Antibody recognition of the helix face around F55 in a cyanobacterial HicB family protein

F55 is an aromatic residue on a helix of the target, a HicB family protein from Cyanophyceae, and it sits among acids: E44, D51, E54 and E58 lie on the same helical face. Beside this face are a strand carrying I31, F33 and Q34 and a loop carrying K28, D29 and V30. A binder therefore meets greasy, negative and positive patches close together. The binder was an antibody Fv, with its heavy chain written HC and its light chain LC, each numbered sequentially from its first residue.

Target: MLTYKGYTGNIEIDLDTGILFGRVLDIKDVITFQGQTVEEARQEFYNSIDDYLEFCEELGETPEQPLADQLTFQKTP

Starting design: VH: QVQLQQSGAELMKPGASVKISCKATGYIFRNLSIEWVKQRPGHGLEWIGEINLYYGNTHYNEKFKGKATFTADKSSNTAYMQLSSLTSEDSAVYYCARNWNFRGYGIFYWGQGTSVTVSS VL: DIKMTQSPSSMYASLGERVTITCKASQDIDDDLNWFQQKPGKSPKTLIYRADSLLDGVPSRFSGSGSGQDYSLTISSLEYEDMGIYYCLQSYDYPFTFGSGTKLEIK

Structure prediction before any mutation:
């Protein structure tokens, strides 16, 4: 389980190609990454999140935050 | 801003193959794809497929499998589309365009287009 | 494949008129819809992303609306430079599909 800037990611192996690939978890937006080794895939996880944050800033969009990172209690009015 | 520059117009004979280039300048994000789009007069816009410029992953419209082949050269930030076994039906303007692979953002930037004419 | 039904196929409108173009998807596409404008001899130009978000540099008279299967592009007050062909695109699922286009002419 990878973590970076409040995001979490998972790594899987494509058994046909041997490529390690993964996705940021618990968000609607799609952020993917891949690498030939665990260390490369980890670095690409970091880089893909930085790319996403830069993209959101460029467009003036608020980056989606994972629901699992929200620490707010529900309150009744 | 990412800019897309396509190769020039092509006049081709039936049965030949042609390779169109699309050079991206600016920062290339890992989650960005180059989309290929066909436009014939009177037929609107038709999605051919996409290639991730950084990783090389592809998705093809089934309609164009066997007709179109995508490649990418990461070192030059250039995507390529090869069209094989050309017929008059392949005469069109072909666009490359940038897709941000994040859902909901879609196609933002378009290349200038490449006209392919297949003479009879 | 997701079918995009765009209407009307063509229209004439007067300067200053409010214009509405619609696209209906054959299934829910979760607001993954773009609108483009194409002028003769030019590449398409993106106007709207994510159904209702205006791309920087696009005049504020353009707006997008809708959700689920039903989407609209509105020009609040038509200007001469708005003539051209308008397309929608869904990018929810492969293959990506365009509407058939709407040709907008000034009468």
């Amino acid at each position: 389980m990878l973590t970076y800037k409040g995001y979490t990611g998972n790594i899987e192996i494509d058994l046909d190609t041997g490529i390690l690939f993964g996705r940021v978890l618990d968000i609607k937006d799609v952020i993917t990454f891949q690498g030939q080794t665990v260390e490369e895939a980890r670095q690409e996880f970091y880089n893909s999140i930085d790319d996403y944050l830069e993209f959101c800033e460029e467009l003036g969009e608020t980056p989606e935050q994972p629901l699992a990172d929200q620490l707010t209690f529900q309150k009744t009015p | 801003q990412v800019q897309l520059q396509q190769s020039g117009a092509e006049l081709m004979k039936p049965g030949a193959s042609v390779k169109i280039s699309c050079k991206a300048t600016g920062y290339i994000f890992r989650n960005l794809s180059i989309e290929w789009v066909k436009q014939r007069p009177g037929h609107g816009l038709e999605w051919i497929g996409e290639i991730n410029l950084y990783y090389g992953n592809t998705h093809y419209n089934e309609k164009f499998k066997g007709k179109a082949t995508f490649t990418a050269d990461k070192s030059s930030n250039t995507a390529y589309m090869q069209l094989s076994s050309l017929t008059s039906e392949d005469s069109a303007v072909y666009y490359c365009a940038r897709n941000w692979n994040f859902r909901g953002y879609g196609i933002f930037y378009w290349g200038q287009g490449t006209s392919v004419t297949v003479s009879s | 494949d997701i079918k995009m039904t765009q209407s009307p196929s063509s229209m004439y409108a007067s300067l200053g008129e409010r214009v509405t173009i619609t696209c209906k998807a054959s299934q829910d596409i979760d607001d993954d819809l773009n609108w483009f404008q194409q002028k003769p001899g030019k590449s398409p130009k993106t106007l709207i992303y994510r159904a209702d978000s205006l791309l920087d540099g696009v005049p504020s008279r353009f707006s997008g609306s809708g959700s689920g299967q039903d989407y609209s592009l509105t020009i609040s007050s038509l200007e001469y430079e708005d003539m051209g062909i308008y397309y929608c695109l869904q990018s929810y699922d492969y293959p990506f599909t365009f509407g058939s286009g709407t040709k907008l002419e000034i009468k």

All structures were modelled, and whether a mutation improved, weakened or preserved binding was likewise judged by computation, not by experiment. In the starting model, HC W100, F102, Y105 and F108 surrounded the target's F55 and L59, HC R30 paired with the acids E44 and D51, and LC D30 and R50 formed salt bridges with K28 and with D29 and E61. Each step below changed one or two residues of the incumbent, the best design so far.

1. The first step combined two heavy-chain mutations, Y27R in CDR-H1 and Y55S in CDR-H2. Y27 had packed on the target's D51 and hydrogen-bonded to it, while Y55 had lain against F33 and Q34 and hydrogen-bonded to E44. The double mutant was far inferior by the score, and the starting design remained the incumbent. Its model was too uncertain for contacts to be read. An arginine might have been expected to suit the acidic D51, so a plausible reason is the loss at position 55, where serine is too small to replace an aromatic ring. The pair was not separated, however.

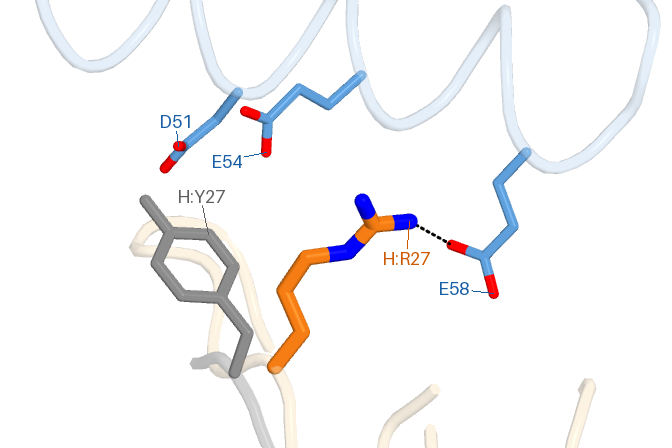
Close-up of HC Y27R near the target's D51, E54 and E58, with the old side chain in gray, the new one in orange and the target's residues in blue. Only one of the repeated predictions is pictured each time, with dashes for its possible hydrogen bonds; the text goes by what most predictions agree on, which may be fewer bonds.

2. The second step changed two neighbours in CDR-H3, R103L and G104H. R103 had packed on the target's K28 despite their like charges, and G104 had made no steady contact. The double mutant ranked higher than the starting design and became the incumbent, carrying both mutations forward. In its model L103 only grazed V30, while H104 packed on K28. Removing a positive charge from beside a lysine probably helped, although the share owed to each mutation is unknown.

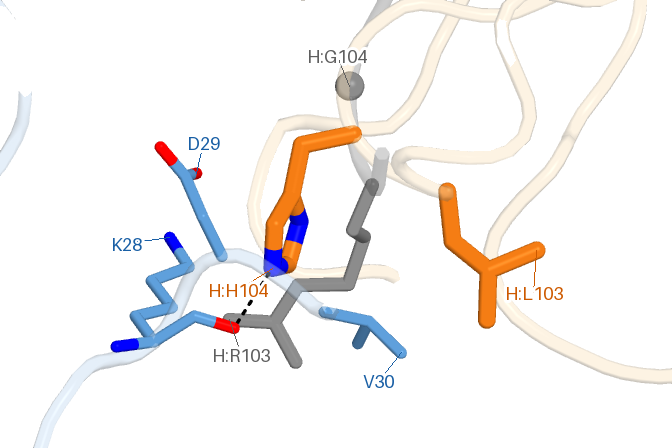
Close-up of HC R103L and G104H with the target's K28, D29 and V30.

3. The third step returned to CDR-H2 with Y55L and N57K, both in HC. Y55 still packed on the target's F33 and Q34 and hydrogen-bonded to E44, whereas N57 had only slight contact with Q34. By the score the result was far inferior to the incumbent, which was kept. No reliable placement emerged from the modelling, so the new contacts cannot be described. Leucine is hydrophobic but has neither an aromatic ring nor a hydroxyl, which may explain the loss, though N57K could have contributed.

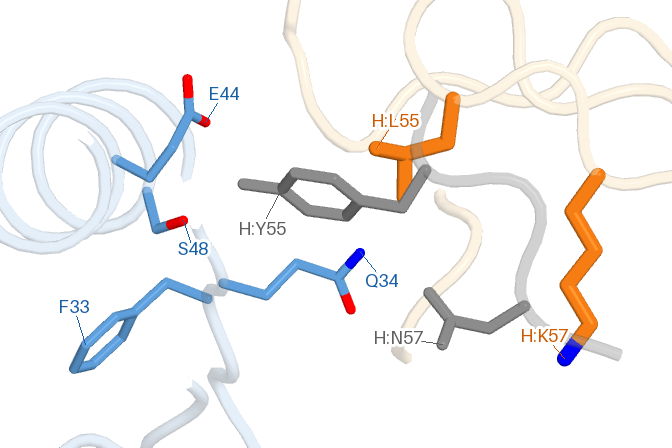
Close-up of HC Y55L and N57K with the target's F33, Q34, E44 and S48.

4. The fourth step joined HC R30F in CDR-H1 to LC S53Y in CDR-L2. R30 had formed a salt bridge with the target's E44, packed on E44 and N47, and hydrogen-bonded to D51 through its backbone; S53 had made only marginal contact with E61. The pair ranked far lower than the incumbent and was discarded. Again the predicted pose could not be trusted. Phenylalanine has no charge to offer an acidic patch, and that is the likelier source of the loss, but the light-chain mutation was not tested apart from it.

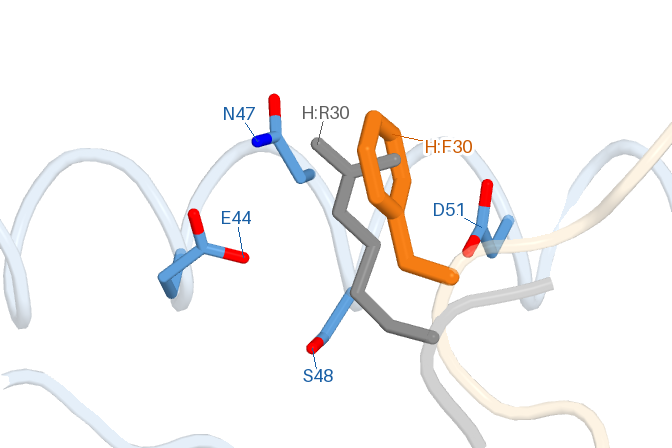
Close-up of HC R30F with the target's E44, N47, S48 and D51.

5. The fifth step was a single mutation, HC N99H, at the base of CDR-H3, where N99 had no steady contact with the target. The variant was inferior by the score, and the incumbent stood. H99 made no steady contact either, but changes appeared elsewhere: HC L103 now packed on the target's F55, and the salt bridge between LC D30 and K28 was gone. Since the residue does not itself touch the target, an indirect effect through the loop is the most that can be inferred.

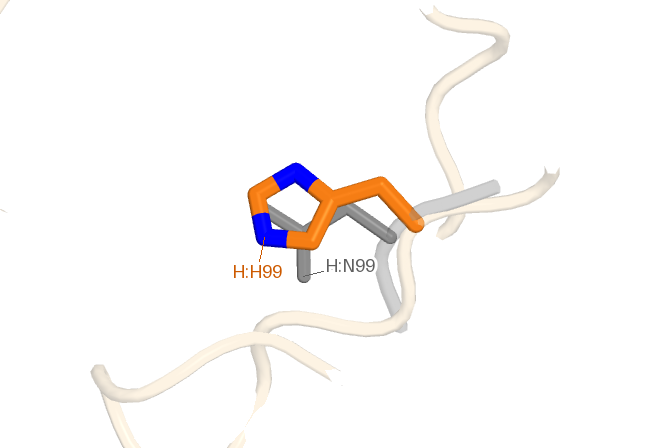
Close-up of HC N99H, with no target residue near enough to be drawn.

6. The sixth step tested HC F29K alone. F29, in CDR-H1, had packed on the target's D51, E54 and F55. The variant and the incumbent were level by the score, so the mutation was not carried forward. K29 still packed on D51 and E54 and gained a salt bridge with E54, but no longer packed on F55. A charge attraction gained and an aromatic contact lost may have roughly offset each other.

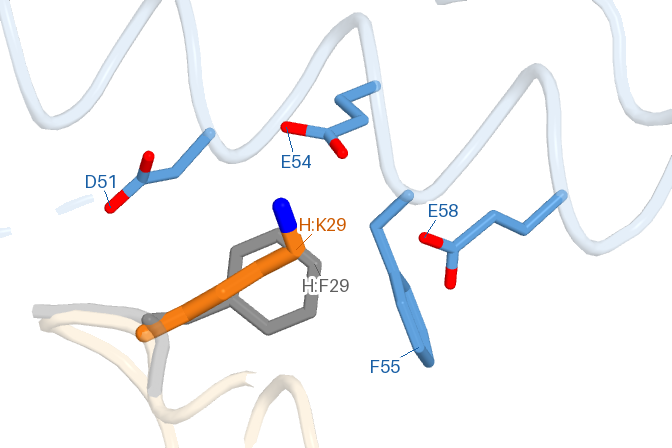
Close-up of HC F29K with the target's D51, E54, F55 and E58.

7. The seventh step was HC Y54L in CDR-H2, where Y54 had no more than a light contact with the target's E44. This mutation ranked higher, and the incumbent now carried R103L, G104H and Y54L. L54 touched E44 just as lightly. Around it, the hydrogen bond of HC Y27 moved from D51 to E54, F29 ceased to pack on F55, and R30 lost its backbone hydrogen bond to D51. These changes do not explain the gain.

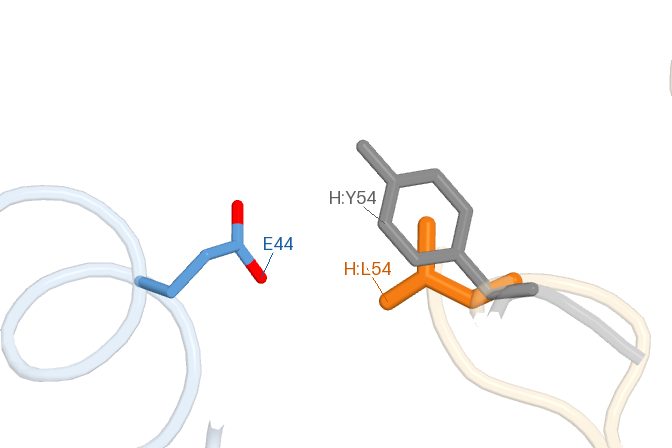
Close-up of HC Y54L with the target's E44.

8. The eighth step paired HC R30M with LC S53N. In the incumbent, R30 formed salt bridges with the target's E44 and D51 and packed on N47, and S53 made faint contact with E61. The double mutant was far inferior by the score and was set aside. M30 packed on N47 and D51 and hydrogen-bonded to D51 through its backbone, N53 was as marginal as S53 had been, and HC Y27 lost its hydrogen bond to E54. Methionine can fill space much as arginine does but cannot pair with acids, which probably accounts for much of the loss.

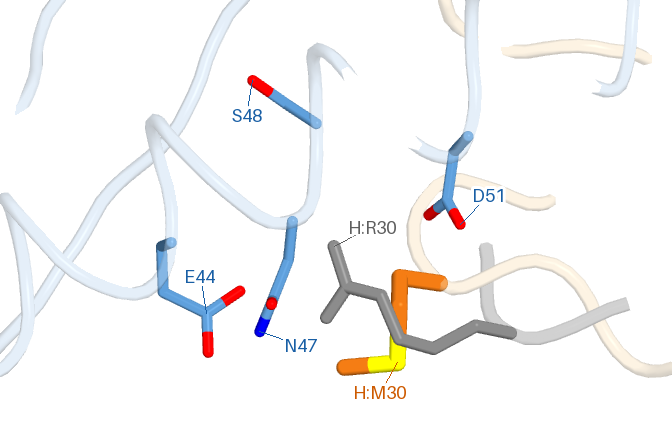
Close-up of HC R30M with the target's E44, N47, S48 and D51.

9. The ninth step isolated HC Y55E. Y55 packed on the target's F33, Q34 and E44 and hydrogen-bonded to E44. The mutation ranked far lower, leaving the incumbent in place, and its model gave no dependable contacts. Glutamate would bring a negative charge towards E44 and remove the ring from beside F33, so repulsion is a reasonable inference.

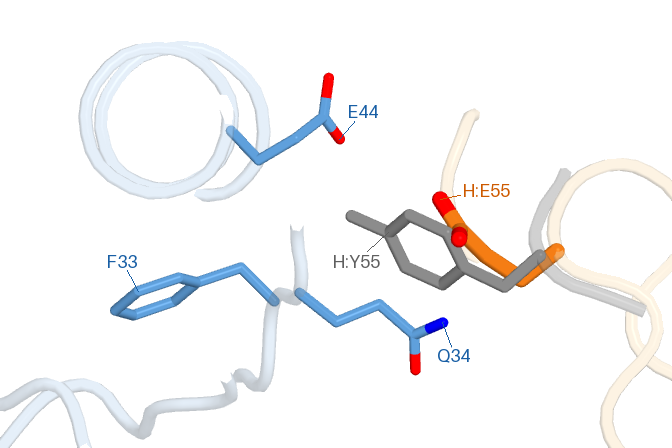
Close-up of HC Y55E, laid onto the earlier design's pose, with the target's F33, Q34 and E44.

10. The tenth step made two mutations in CDR-H1, HC Y27F and R30N. Y27 had hydrogen-bonded to the target's E54; R30 had bridged to E44 and D51 and packed on N47. Together they were far inferior by the score, and neither was retained. F27 had no steady contact, and N30 kept only a backbone hydrogen bond to D51. Nearby, F29 packed on F55, N31 gained a backbone hydrogen bond to D51, and Y55 exchanged its packing on E44 for a hydrogen bond to the backbone of Q34. These gains did not make up for the change, perhaps because both salt bridges had vanished.

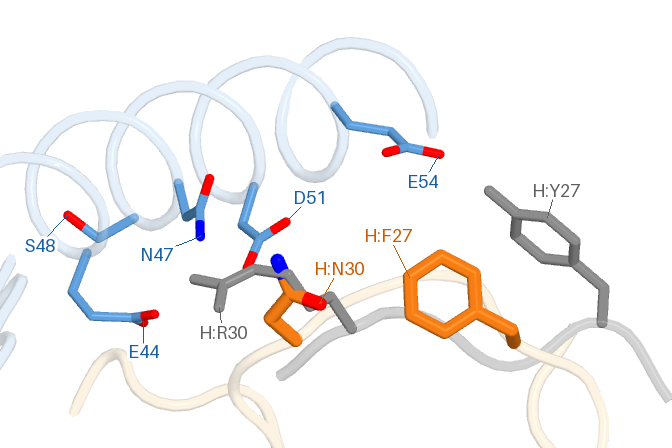
Close-up of HC R30N and Y27F with the target's E44, N47, S48, D51 and E54.

11. The eleventh step altered CDR-H3 through HC F102I and I107Y. F102 had packed on the target's I31, D51, Y52 and F55, and I107 on L59. The outcome was a far lower rank, with the incumbent unchanged. I102 scarcely reached V30, and Y107 had no steady contact, although HC Y27 now packed on E58 and F29 on F55. Isoleucine is smaller than phenylalanine and lacks its ring, which may have cost the central contact; the part played by I107Y remains open.

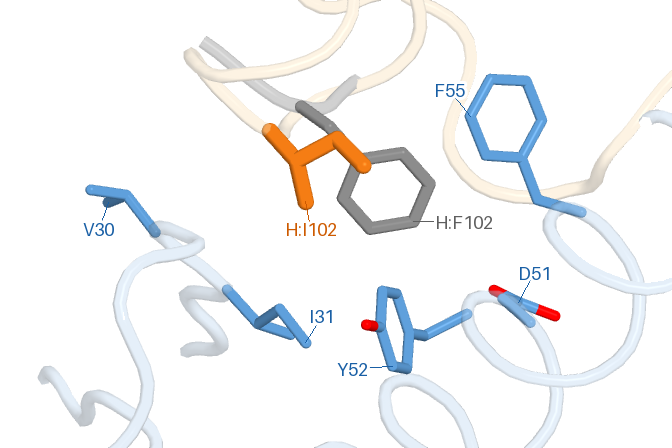
Close-up of HC F102I with the target's V30, I31, D51, Y52 and F55.

12. The twelfth step was LC Y49P, a framework mutation. Y49 had packed on the target's L59 and E61 and hydrogen-bonded to E61. The variant was inferior by the score and did not displace the incumbent. P49 had no steady contact. HC Y105 and F108 now packed on L59, but LC R50 lost its salt bridge with D29. Proline has neither the aromatic ring nor the hydroxyl of tyrosine, so the loss of both contacts is a likely cause.

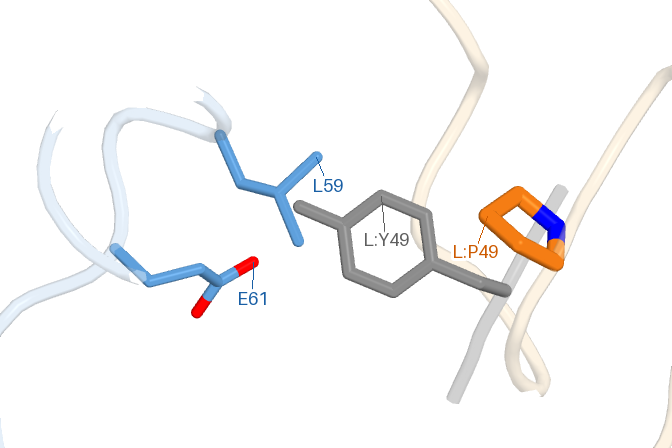
Close-up of LC Y49P with the target's L59 and E61.

13. The thirteenth step tried HC Y55L without a partner. Y55 still packed on the target's F33, Q34 and E44 and hydrogen-bonded to E44. Leucine again ranked far lower, and the incumbent was kept. The pose was too unsure to interpret, but here the loss belonged to this mutation alone. It suggests that hydrophobic character without tyrosine's ring and hydroxyl is not enough.

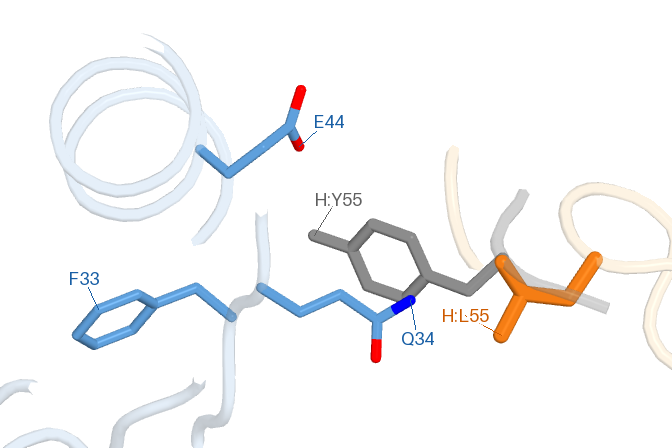
Close-up of HC Y55L with the target's F33, Q34 and E44.

14. The fourteenth step combined HC W100V and F102I in CDR-H3. W100 had packed on the target's F55 and E58, and F102 on I31, D51, Y52 and F55. The double mutant was far inferior by the score and was rejected. The whole pose moved: V100 kept F55, I102 kept I31 and Y52, and L103 left V30 for Y52 and F55, while LC D30 lost its salt bridge with K28. Two smaller, non-aromatic side chains may have held the loop less firmly, but their effects cannot be divided.

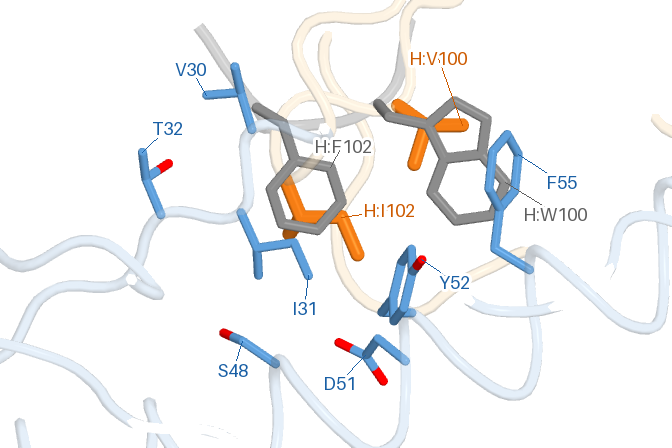
Close-up of HC F102I and W100V, with the old binder laid onto the new pose and the target's V30, I31, T32, S48, D51, Y52 and F55 drawn.

15. The fifteenth step paired HC Y55H with W100F. Y55 had its usual contacts with the target's F33, Q34 and E44, and W100 packed on F55 and E58. The pair ranked far lower, and the incumbent survived. No trustworthy contacts could be read. Histidine is aromatic and polar but smaller than tyrosine, so it may not fill the same space; W100F might equally have contributed.

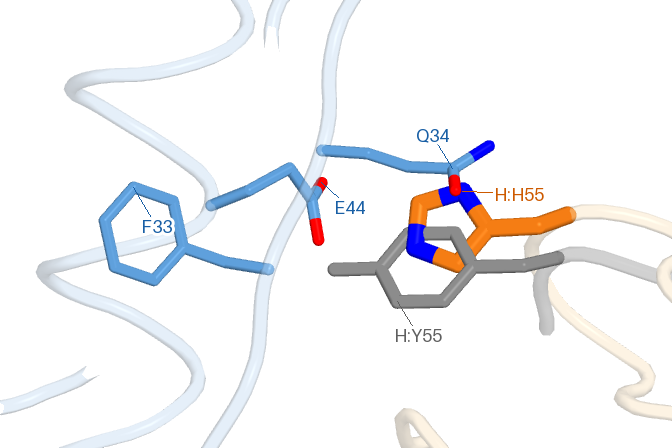
Close-up of HC Y55H with the target's F33, Q34 and E44.

16. The sixteenth step put HC F29K together with W100S. F29 now packed only on the target's E54, and W100 on F55 and E58. The double mutant was superior by the score and replaced the incumbent, adding both mutations to R103L, G104H and Y54L. K29 formed a salt bridge with E58, S100 still packed on F55, and F108 now packed on F55 and L59. The new charge pairing may have helped, but F29K alone had made no difference in an earlier background, so the gain cannot be assigned to either mutation.

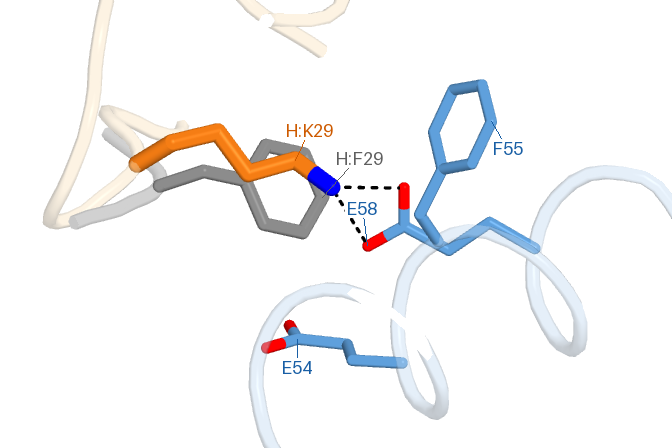
Close-up of HC F29K with the target's E54, F55 and E58.

This last design was the best overall and ranked far higher than the starting one, though its predicted interface is only moderately certain.

Final design: VH: QVQLQQSGAELMKPGASVKISCKATGYIKRNLSIEWVKQRPGHGLEWIGEINLLYGNTHYNEKFKGKATFTADKSSNTAYMQLSSLTSEDSAVYYCARNSNFLHYGIFYWGQGTSVTVSS VL: DIKMTQSPSSMYASLGERVTITCKASQDIDDDLNWFQQKPGKSPKTLIYRADSLLDGVPSRFSGSGSGQDYSLTISSLEYEDMGIYYCLQSYDYPFTFGSGTKLEIK

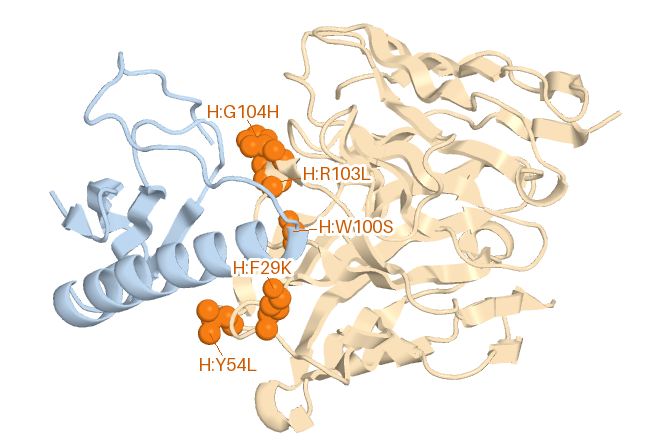
The whole final complex, with the target in pale blue, the binder in pale orange and the side chains that differ from the start as orange spheres.

The predictions favor a binder that matches each patch of this target with its own chemistry. Beside F33, Q34 and E44, HC position 55 should stay tyrosine: leucine and glutamate each failed alone, and serine and histidine failed in pairs. Facing E44 and D51, HC position 30 appears to need arginine's positive charge, since phenylalanine, methionine and asparagine all ranked far lower, though always with a second mutation. At HC position 29, lysine was tolerated alone and formed part of the best design.

Around I31, Y52 and F55, an aromatic residue at HC position 102 is the safer choice, because isoleucine failed twice, each time in company. HC position 100 is less clear: serine appeared in a successful pair, valine and phenylalanine in unsuccessful ones. On the light chain, Y49 is worth keeping against L59 and E61. Near K28, the models favor avoiding a positive charge at HC position 103, with the caution that R103L was tested only alongside G104H. Finally, residues with little or no direct contact still matter: Y54L helped and N99H hurt, neither for a reason the contacts make plain.